Shaping a nanobody against Rothia acetone carboxylase

The target is acetone carboxylase from Rothia, and the sequence used here may be just one domain of it.

Target sequence: MGSLAGSSSPSLDICSRKGCHNEATYQILWNNPKVHTPERRKIWLACHEHVQWLENYLRERELWKQTLPFPQKS

Starting nanobody sequence: EVQLVESGGGLVQPGGSLRLSCAASGFTGRMYIDSWVRQAPGKGLEWVADIFIFGGLIYYVDSVKGRFTISRDNAKKSLYLQMNSLRAEDTAVYYCARDDDQYMSLGDFDHRGQGTLVTVSS

Predicted starting complex, target first:
Amino acid sequence: MGSLAGSSSPSLDICSRKGCHNEATYQILWNNPKVHTPERRKIWLACHEHVQWLENYLRERELWKQTLPFPQKS
Amino acid sequence: EVQLVESGGGLVQPGGSLRLSCAASGFTGRMYIDSWVRQAPGKGLEWVADIFIFGGLIYYVDSVKGRFTISRDNAKKSLYLQMNSLRAEDTAVYYCARDDDQYMSLGDFDHRGQGTLVTVSS
Repeated sequence: MGSLAGSSSPSLDICSRKGCHNEATYQILWNNPKVHTPERRKIWLACHEHVQWLENYLRERELWKQTLPFPQKS
Repeated sequence: EVQLVESGGGLVQPGGSLRLSCAASGFTGRMYIDSWVRQAPGKGLEWVADIFIFGGLIYYVDSVKGRFTISRDNAKKSLYLQMNSLRAEDTAVYYCARDDDQYMSLGDFDHRGQGTLVTVSS
């Protein structure tokens, strides 16, 4: 068995897609200009597998602002 | 049975300071963001500040930058707002809030308490 750290404890830093438990490596920043001030940022975390899917979800709703790396700390 | 309870409000003169506290209980699952929001008389809710547990990310509305400081104590499940250099325009009921951001949440302020009144008056 490999490391137990990532698989044996609830990770606070996992992908936001429903049903996904992959570690996140991206942060997706979004804002709803109809209800948020321009400086407000909401954040979804995303894994490599789902980052584009989550971005598209937000873009279809005109919410996406920026996607940045989210480095996991050991 | 999710609960948020604010405290620390009061009457203060312009230029004064207050420290607001928020106690949280009954939350399960992944909660990455806490917020302070406020509602001035006759106005809608205004977002004030966010703090994310990951990455140490903190954001403020422009009108409070440099005057307010948001913080949290993860062990006590408590959220704080230190308000300095208070102005009459800061008069509002202040609420702590949490989003349900466990799975692709687009919600805003999904959970909030009853509020604590801050009055800034000369």

The site on the target includes a strand carrying Lys42, Ile43, Trp44 and Leu45, a helix bearing Trp53, Leu54 and Tyr57, and loops that contribute Asp13, Ser16, His36, Arg40 and Arg41. Numbering is sequential along each chain and follows no antibody scheme.

All structures and binding outcomes here are computed predictions, and none comes from an assay. Each variant is made from the running best and compared with it, beginning with the starting nanobody.

1. The binder's Arg30, in CDR1, touches target Leu12 and Ile14 and hydrogen-bonds to the Ile14 backbone, while its Tyr59, in CDR2, rests on target Arg41. If R30M+Y59N were made, would binding suffer? Yes, it is predicted to suffer. No reliable complex emerges. Either the lost hydrogen bond or the lost ring could be responsible.

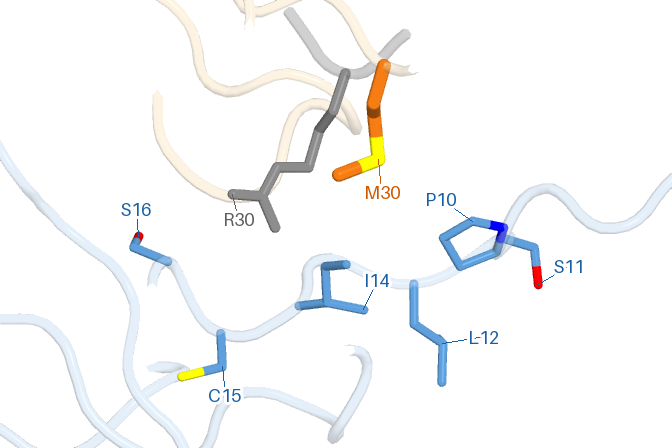
R30M beside target Leu12 and Ile14, with the old side chain gray, the new one orange and target residues blue. Only one of the repeated predictions is pictured each time, with dashes for its possible hydrogen bonds; the text follows the consensus of the predictions, so the two can differ.

2. The binder's Met104, in CDR3, shares a backbone hydrogen bond with target Ser16 and nestles among Arg17, Trp44, Trp53, Leu54 and Tyr57. So if we introduce M104I, does binding go down? Yes, predicted binding drops. The variant cannot be placed with confidence. Isoleucine is also hydrophobic, but its shorter, branched shape probably cannot follow methionine into this aromatic pocket.

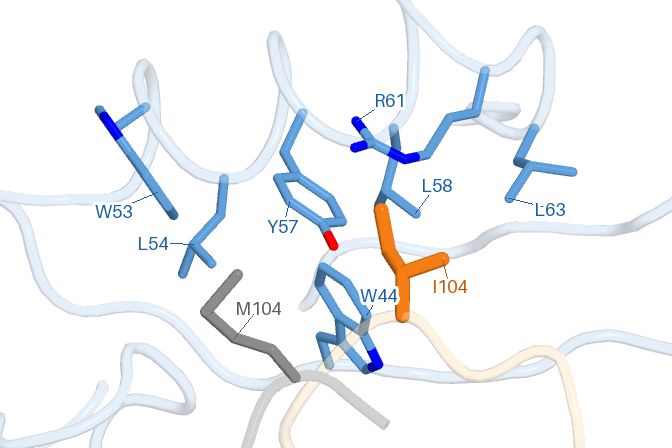
M104I laid onto the earlier design's pose, with target Trp44, Trp53, Leu54 and Tyr57.

3. The binder's Tyr32, in CDR1, lies against target Asp13 and Leu45. Its Asp108, in CDR3, hydrogen-bonds to target His36 and forms salt bridges with Arg40 and Lys42. Is Y32F+D108T predicted to improve on the running best? No, it is a step backward. The bound arrangement is uncertain. Removing a negative charge beside basic residues is a plausible cause, though the missing tyrosine hydroxyl may also matter.

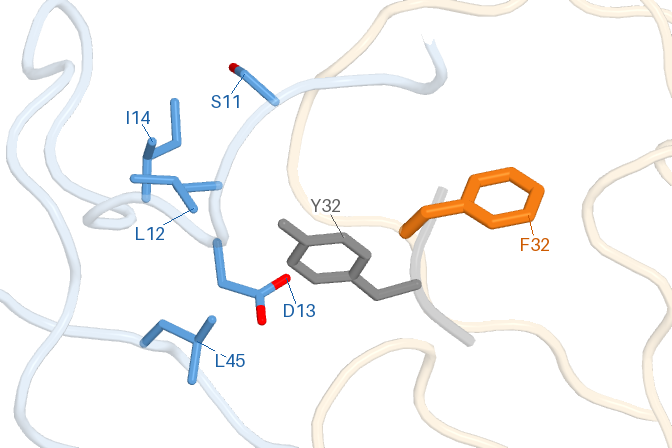
Y32F beside target Asp13 and Leu45.

4. The binder's Ser105, in CDR3, hydrogen-bonds through its backbone to target Trp44. Would binding suffer if S105L were made? Yes, it is expected to weaken. There is no dependable pose to inspect. Leucine could in principle keep a backbone bond, so its bulk may instead disturb the shape of the loop.

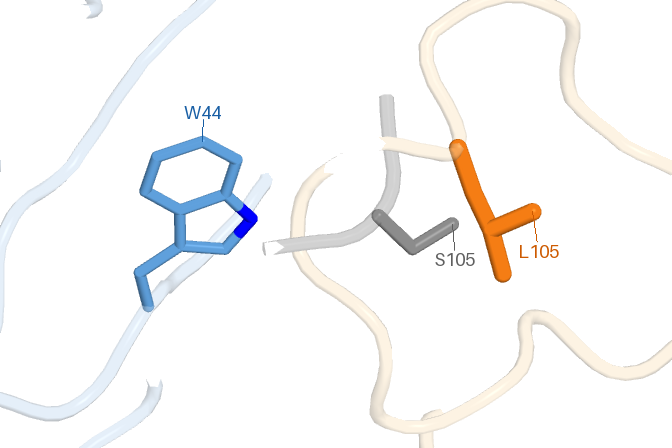
S105L laid onto the earlier design's pose, beside target Trp44.

5. The binder's Phe109, in CDR3, leans on target Arg40. If we introduce F109M, does binding go down? Yes, it drops in the prediction. Methionine's contacts remain unresolved, but a flexible chain probably supports the arginine less well than a flat aromatic ring does.

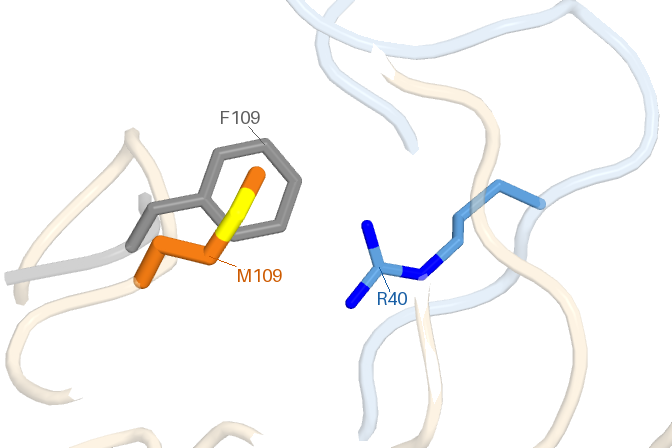
F109M beside target Arg40.

6. The binder's Ile33, in CDR1, has no steady contact with the target, and its Phe52, in CDR2, touches target Ile43. Is I33L+F52Y predicted to be an improvement? Yes, it is, and both mutations enter the running best. Leu33 reaches target Lys42, while Tyr52 keeps the Ile43 contact and hydrogen-bonds to the backbone of Arg41 and Ile43. Either gain could explain the result, since the mutations come together.

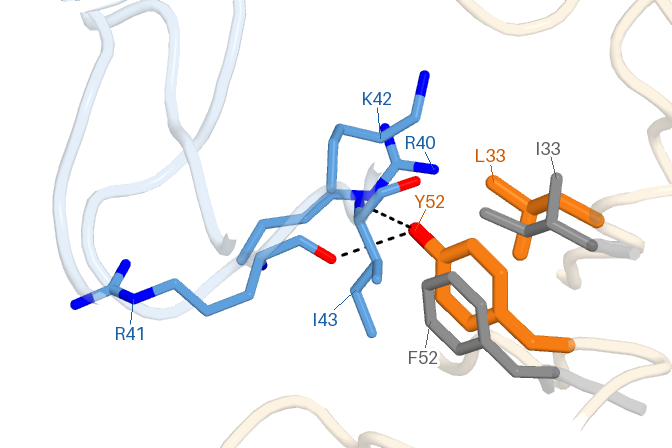
I33L+F52Y with target Arg40, Arg41, Lys42 and Ile43.

7. In the new running best, binder Phe109 still rests against target Arg40. If F109L were made, would binding suffer? Yes, modelled binding suffers. No trustworthy placement is found. With both leucine and methionine falling short, hydrophobicity alone seems insufficient, and the ring may offer the arginine a cation-pi interaction.

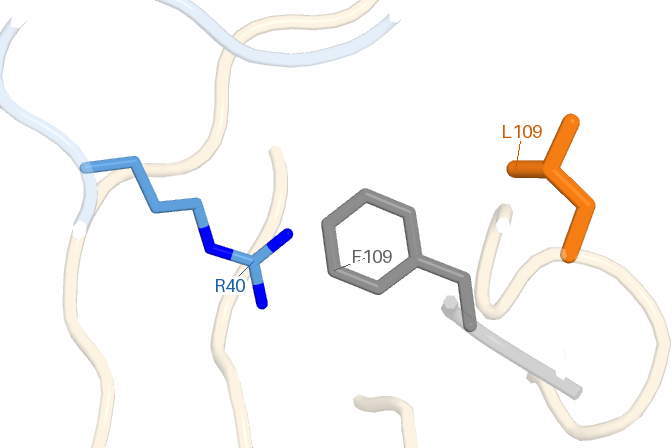
F109L laid onto the earlier design's pose, beside target Arg40.

8. Binder Asp108 hydrogen-bonds to target His36 and pairs with the charges of Arg40 and Lys42. So does binding go down with D108E? Yes, it is predicted to fall. Glu108 gives up those partners and only grazes target Val35, and binder Tyr103 loses touch with target Lys18. The charge is unchanged, so the longer side chain probably puts the carboxylate in the wrong place.

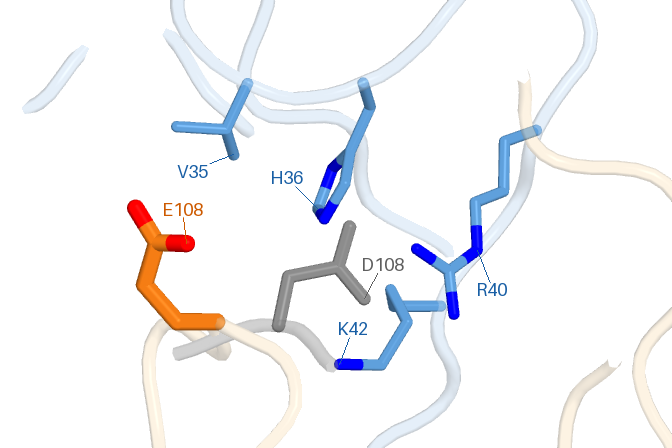
D108E with target Val35, His36, Arg40 and Lys42.

9. Binder Tyr52 touches target Ile43 and hydrogen-bonds to the backbone of Arg41 and Ile43. Is Y52I predicted to beat the running best? Yes, it is an improvement, and it is carried forward. Ile52 keeps the Ile43 contact without the hydrogen bonds, so these appear dispensable. Binder Tyr32 gains contacts with target Ile43 and Phe70, binder Arg30 trades packing against target Leu12 and Ile14 for a salt bridge with Asp13, and binder Phe54 leaves target Ile43. The smaller side chain may let neighboring loops settle more favorably.

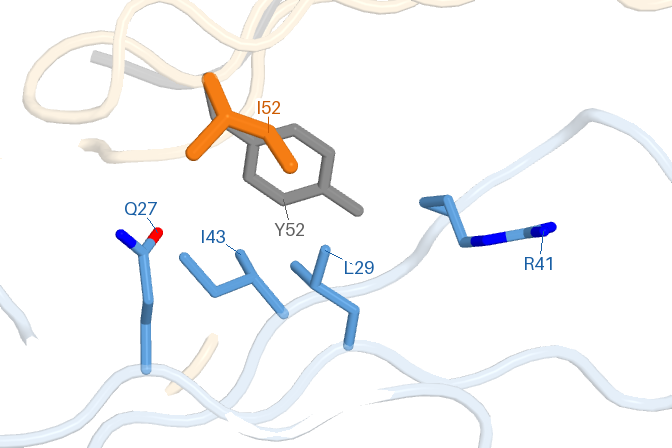
Y52I, with the old binder laid onto the new pose, near target Gln27, Leu29, Arg41 and Ile43.

10. Binder Met104 retains its backbone bond to target Ser16 and sits among Arg17, Lys18, Trp44, Trp53, Leu54 and Tyr57. If M104Q were made, would binding suffer? Yes, it is predicted to suffer badly. No convincing complex results. Glutamine has roughly methionine's reach, but its polar amide is probably costly to bury. Together with M104I, this suggests that the pocket needs both the shape and the nonpolar character of methionine.

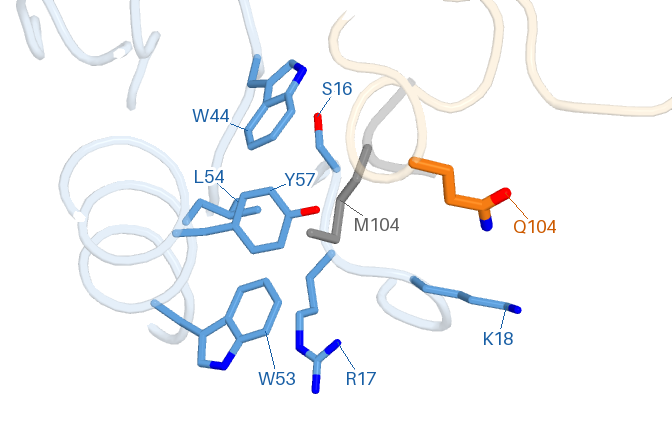
M104Q with target Ser16, Trp44, Trp53, Leu54 and Tyr57.

11. The binder's Ser35, in CDR1, hydrogen-bonds to target Arg40, and its Asp100, in CDR3, just brushes target Lys42. If we introduce S35W+D100W, does binding go down? Yes, predicted binding drops sharply. Neither tryptophan can be located reliably. Crowding around Arg40 is one possible cause, and the loss of negative charge near Lys42 is another.

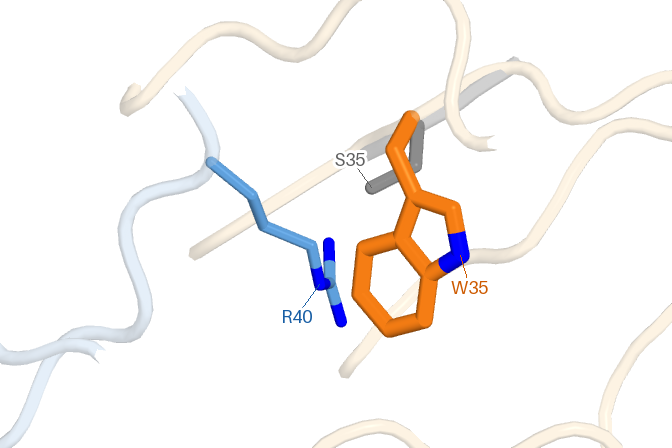
S35W laid onto the earlier design's pose, beside target Arg40.

12. The binder's Asp50, in CDR2, forms a salt bridge with target Arg40 and a hydrogen bond to the Arg41 backbone. Is D50Q predicted to be an improvement? No, it is a step backward. Gln50 keeps the hydrogen bond and lies against Arg41, but the salt bridge disappears. Binder Tyr32 and Leu33 also let go of target Asp13 and Lys42, respectively. New hydrogen bonds, from binder Arg30 to target Asp13 and Pro71 and from binder Phe54 to target Gln27, apparently do not make up for these losses.

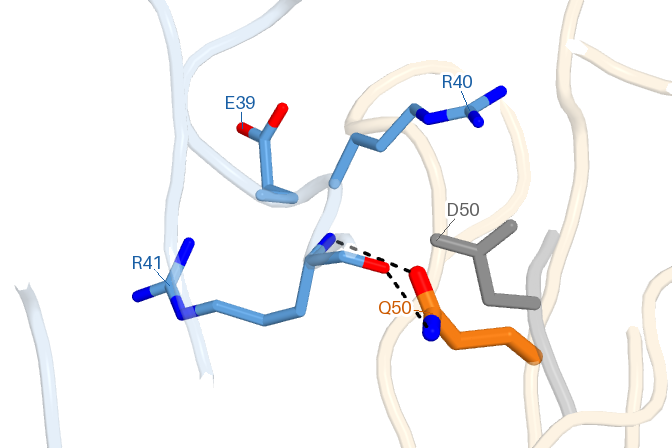
D50Q with target Glu39, Arg40 and Arg41.

13. The binder's Leu33 touches target Lys42, and the backbone of its Asp101, in CDR3, hydrogen-bonds to target Ser16. Would binding suffer if L33E+D101F were made? Yes, a large loss is predicted. The binding geometry is left unclear. Glutamate might seem a natural partner for lysine, but it may spoil packing along the lysine's hydrocarbon stem. The bulky phenylalanine could equally be at fault.

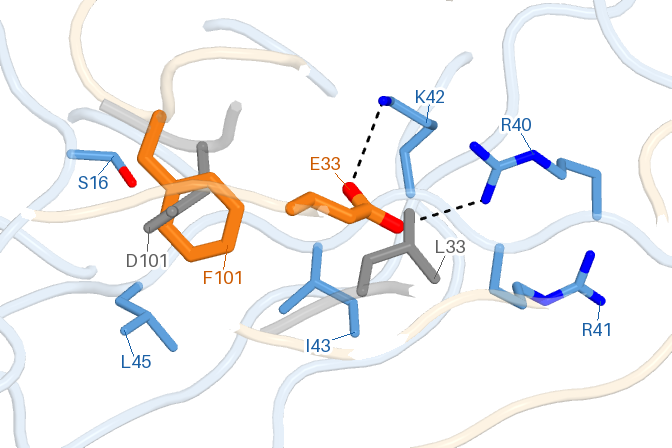
L33E+D101F with target Ser16, Lys42, Ile43 and Leu45.

14. Binder Asp101 meets the target through that backbone bond to Ser16. So if we introduce D101T, does binding go down? No, predicted binding goes up, and this variant becomes the running best. Thr101 keeps the bond and also touches target Trp44, while binder Leu33 gains a contact with target Ile43. A small, neutral side chain with a methyl group probably suits the tryptophan's surroundings better than a carboxylate does.

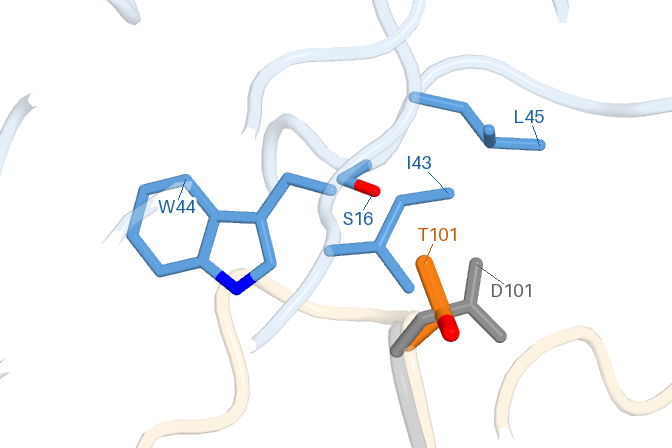
D101T with target Ser16, Ile43, Trp44 and Leu45.

15. In CDR1, binder Gly29 makes no lasting target contact, while its neighbor Arg30 lies against target Asp13 and forms a salt bridge with it. Is G29S+R30S predicted to improve on the running best? No, it is a long step backward. Ser29 hydrogen-bonds to the backbone of target Leu12, but Ser30 finds no steady partner, and binder Thr101 loses target Trp44. The new bond seems poor compensation, although the mutations are not tested separately.

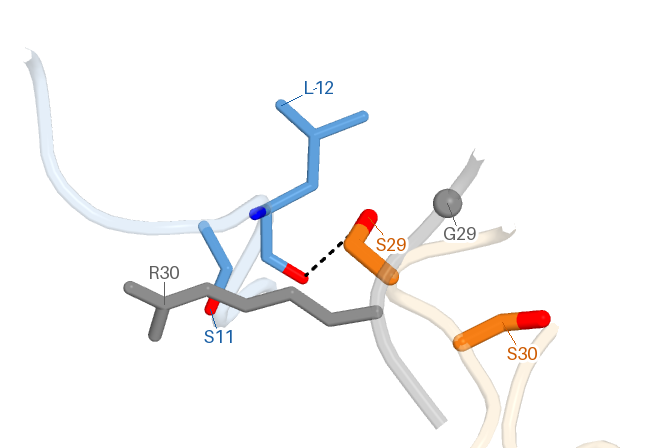
G29S+R30S, with the old binder laid onto the new pose, near target Ser11 and Leu12.

16. Binder Thr101 bonds through its backbone to target Ser16 and touches Trp44, which also hydrogen-bonds to the backbone of binder Ser105. If T101N+S105L were made, would binding suffer? Yes, it is expected to suffer greatly. The structure is too uncertain to show new contacts. S105L is already unfavorable alone in an earlier design, and asparagine may add to the cost by removing threonine's methyl group.

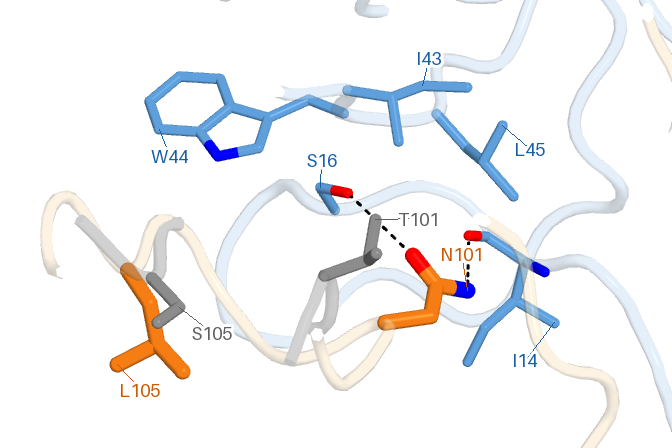
T101N+S105L with target Ser16, Ile43, Trp44 and Leu45.

17. Binder Leu33 rests on target Lys42 and Ile43, and binder Phe109 on target Arg40. Does binding go down with L33E+F109D? Yes, computed binding falls steeply. No credible pose is obtained. Every replacement tried for Phe109 fares poorly, while L33E never appears alone. Adding acids near basic residues seems to be no substitute for nonpolar packing.

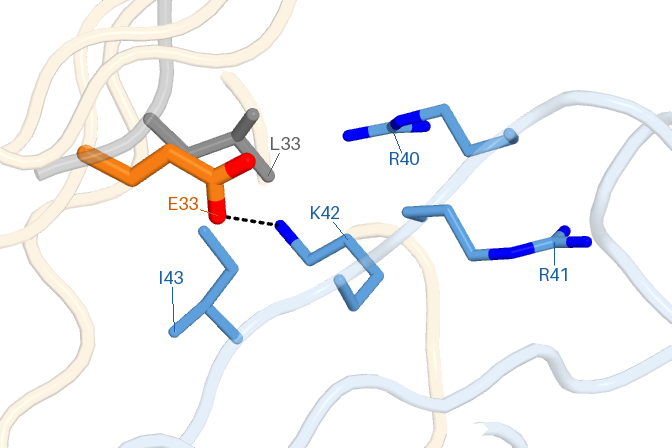
L33E with target Arg40, Arg41, Lys42 and Ile43.

18. The binder's Leu33 contacts target Lys42 and Ile43, and its Asp99, in CDR3, forms salt bridges with target Arg40 and Lys42. Is L33I+D99T predicted to be an improvement? No, it is a major step backward. Ile33 keeps leucine's partners, but Thr99 only skims Arg40 and Lys42. Binder Ser35 and Asp50 lose their hydrogen bonds to target Arg40 and Arg41, and binder Trp47 leaves target Thr37. The missing charge is the likelier cause, though L33I may contribute.

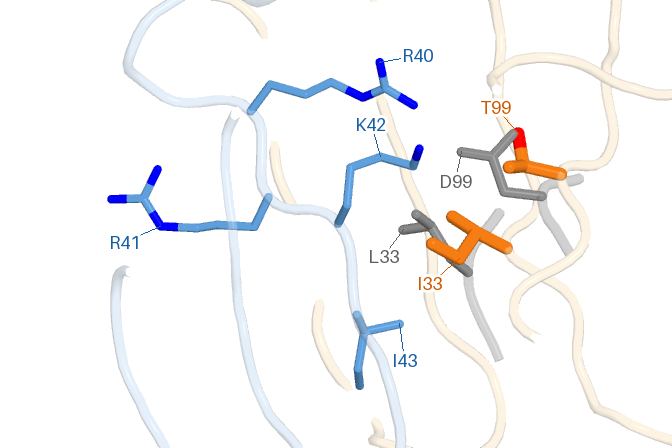
L33I+D99T with target Arg40, Arg41, Lys42 and Ile43.

The best design overall is variant 14, which carries I33L+F52I+D101T relative to the start. It is predicted to bind far better than the starting nanobody, with moderate confidence in the modelled interface.

Final sequence: EVQLVESGGGLVQPGGSLRLSCAASGFTGRMYLDSWVRQAPGKGLEWVADIIIFGGLIYYVDSVKGRFTISRDNAKKSLYLQMNSLRAEDTAVYYCARDDTQYMSLGDFDHRGQGTLVTVSS

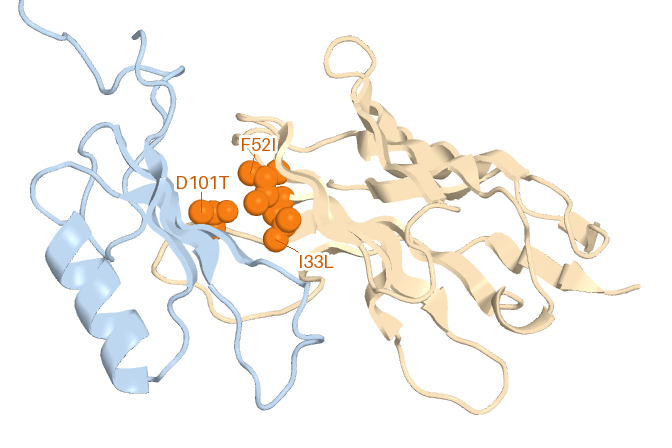
The whole final complex, with the target pale blue, the binder pale orange and the side chains that differ from the start as orange spheres.

Against this target, the predictions favor well-placed acids facing Arg40 and Lys42, supplied by binder Asp50, Asp99 and Asp108. Length appears to matter as well as charge at position 108. They also favor an aromatic ring at binder position 109 against target Arg40 and, less certainly, binder Arg30 opposite target Asp13.

On the nonpolar surfaces, they favor a long, flexible, hydrophobic side chain at binder position 104, where methionine meets target Trp44, Trp53, Leu54 and Tyr57. Compact Ile52 suits target Ile43, and small, neutral Thr101 suits target Trp44. Binder Leu33 covers target Lys42 and Ile43, though its own benefit is never isolated.

The changes to avoid, by these predictions, are neutralizing the salt-bridging aspartates, removing the ring at 109, putting a branched or polar residue at 104, and adding bulk at 105 or, possibly, at 35. Trading hydrophobic contacts for extra acids also looks unfavorable, even beside the target's positive charges.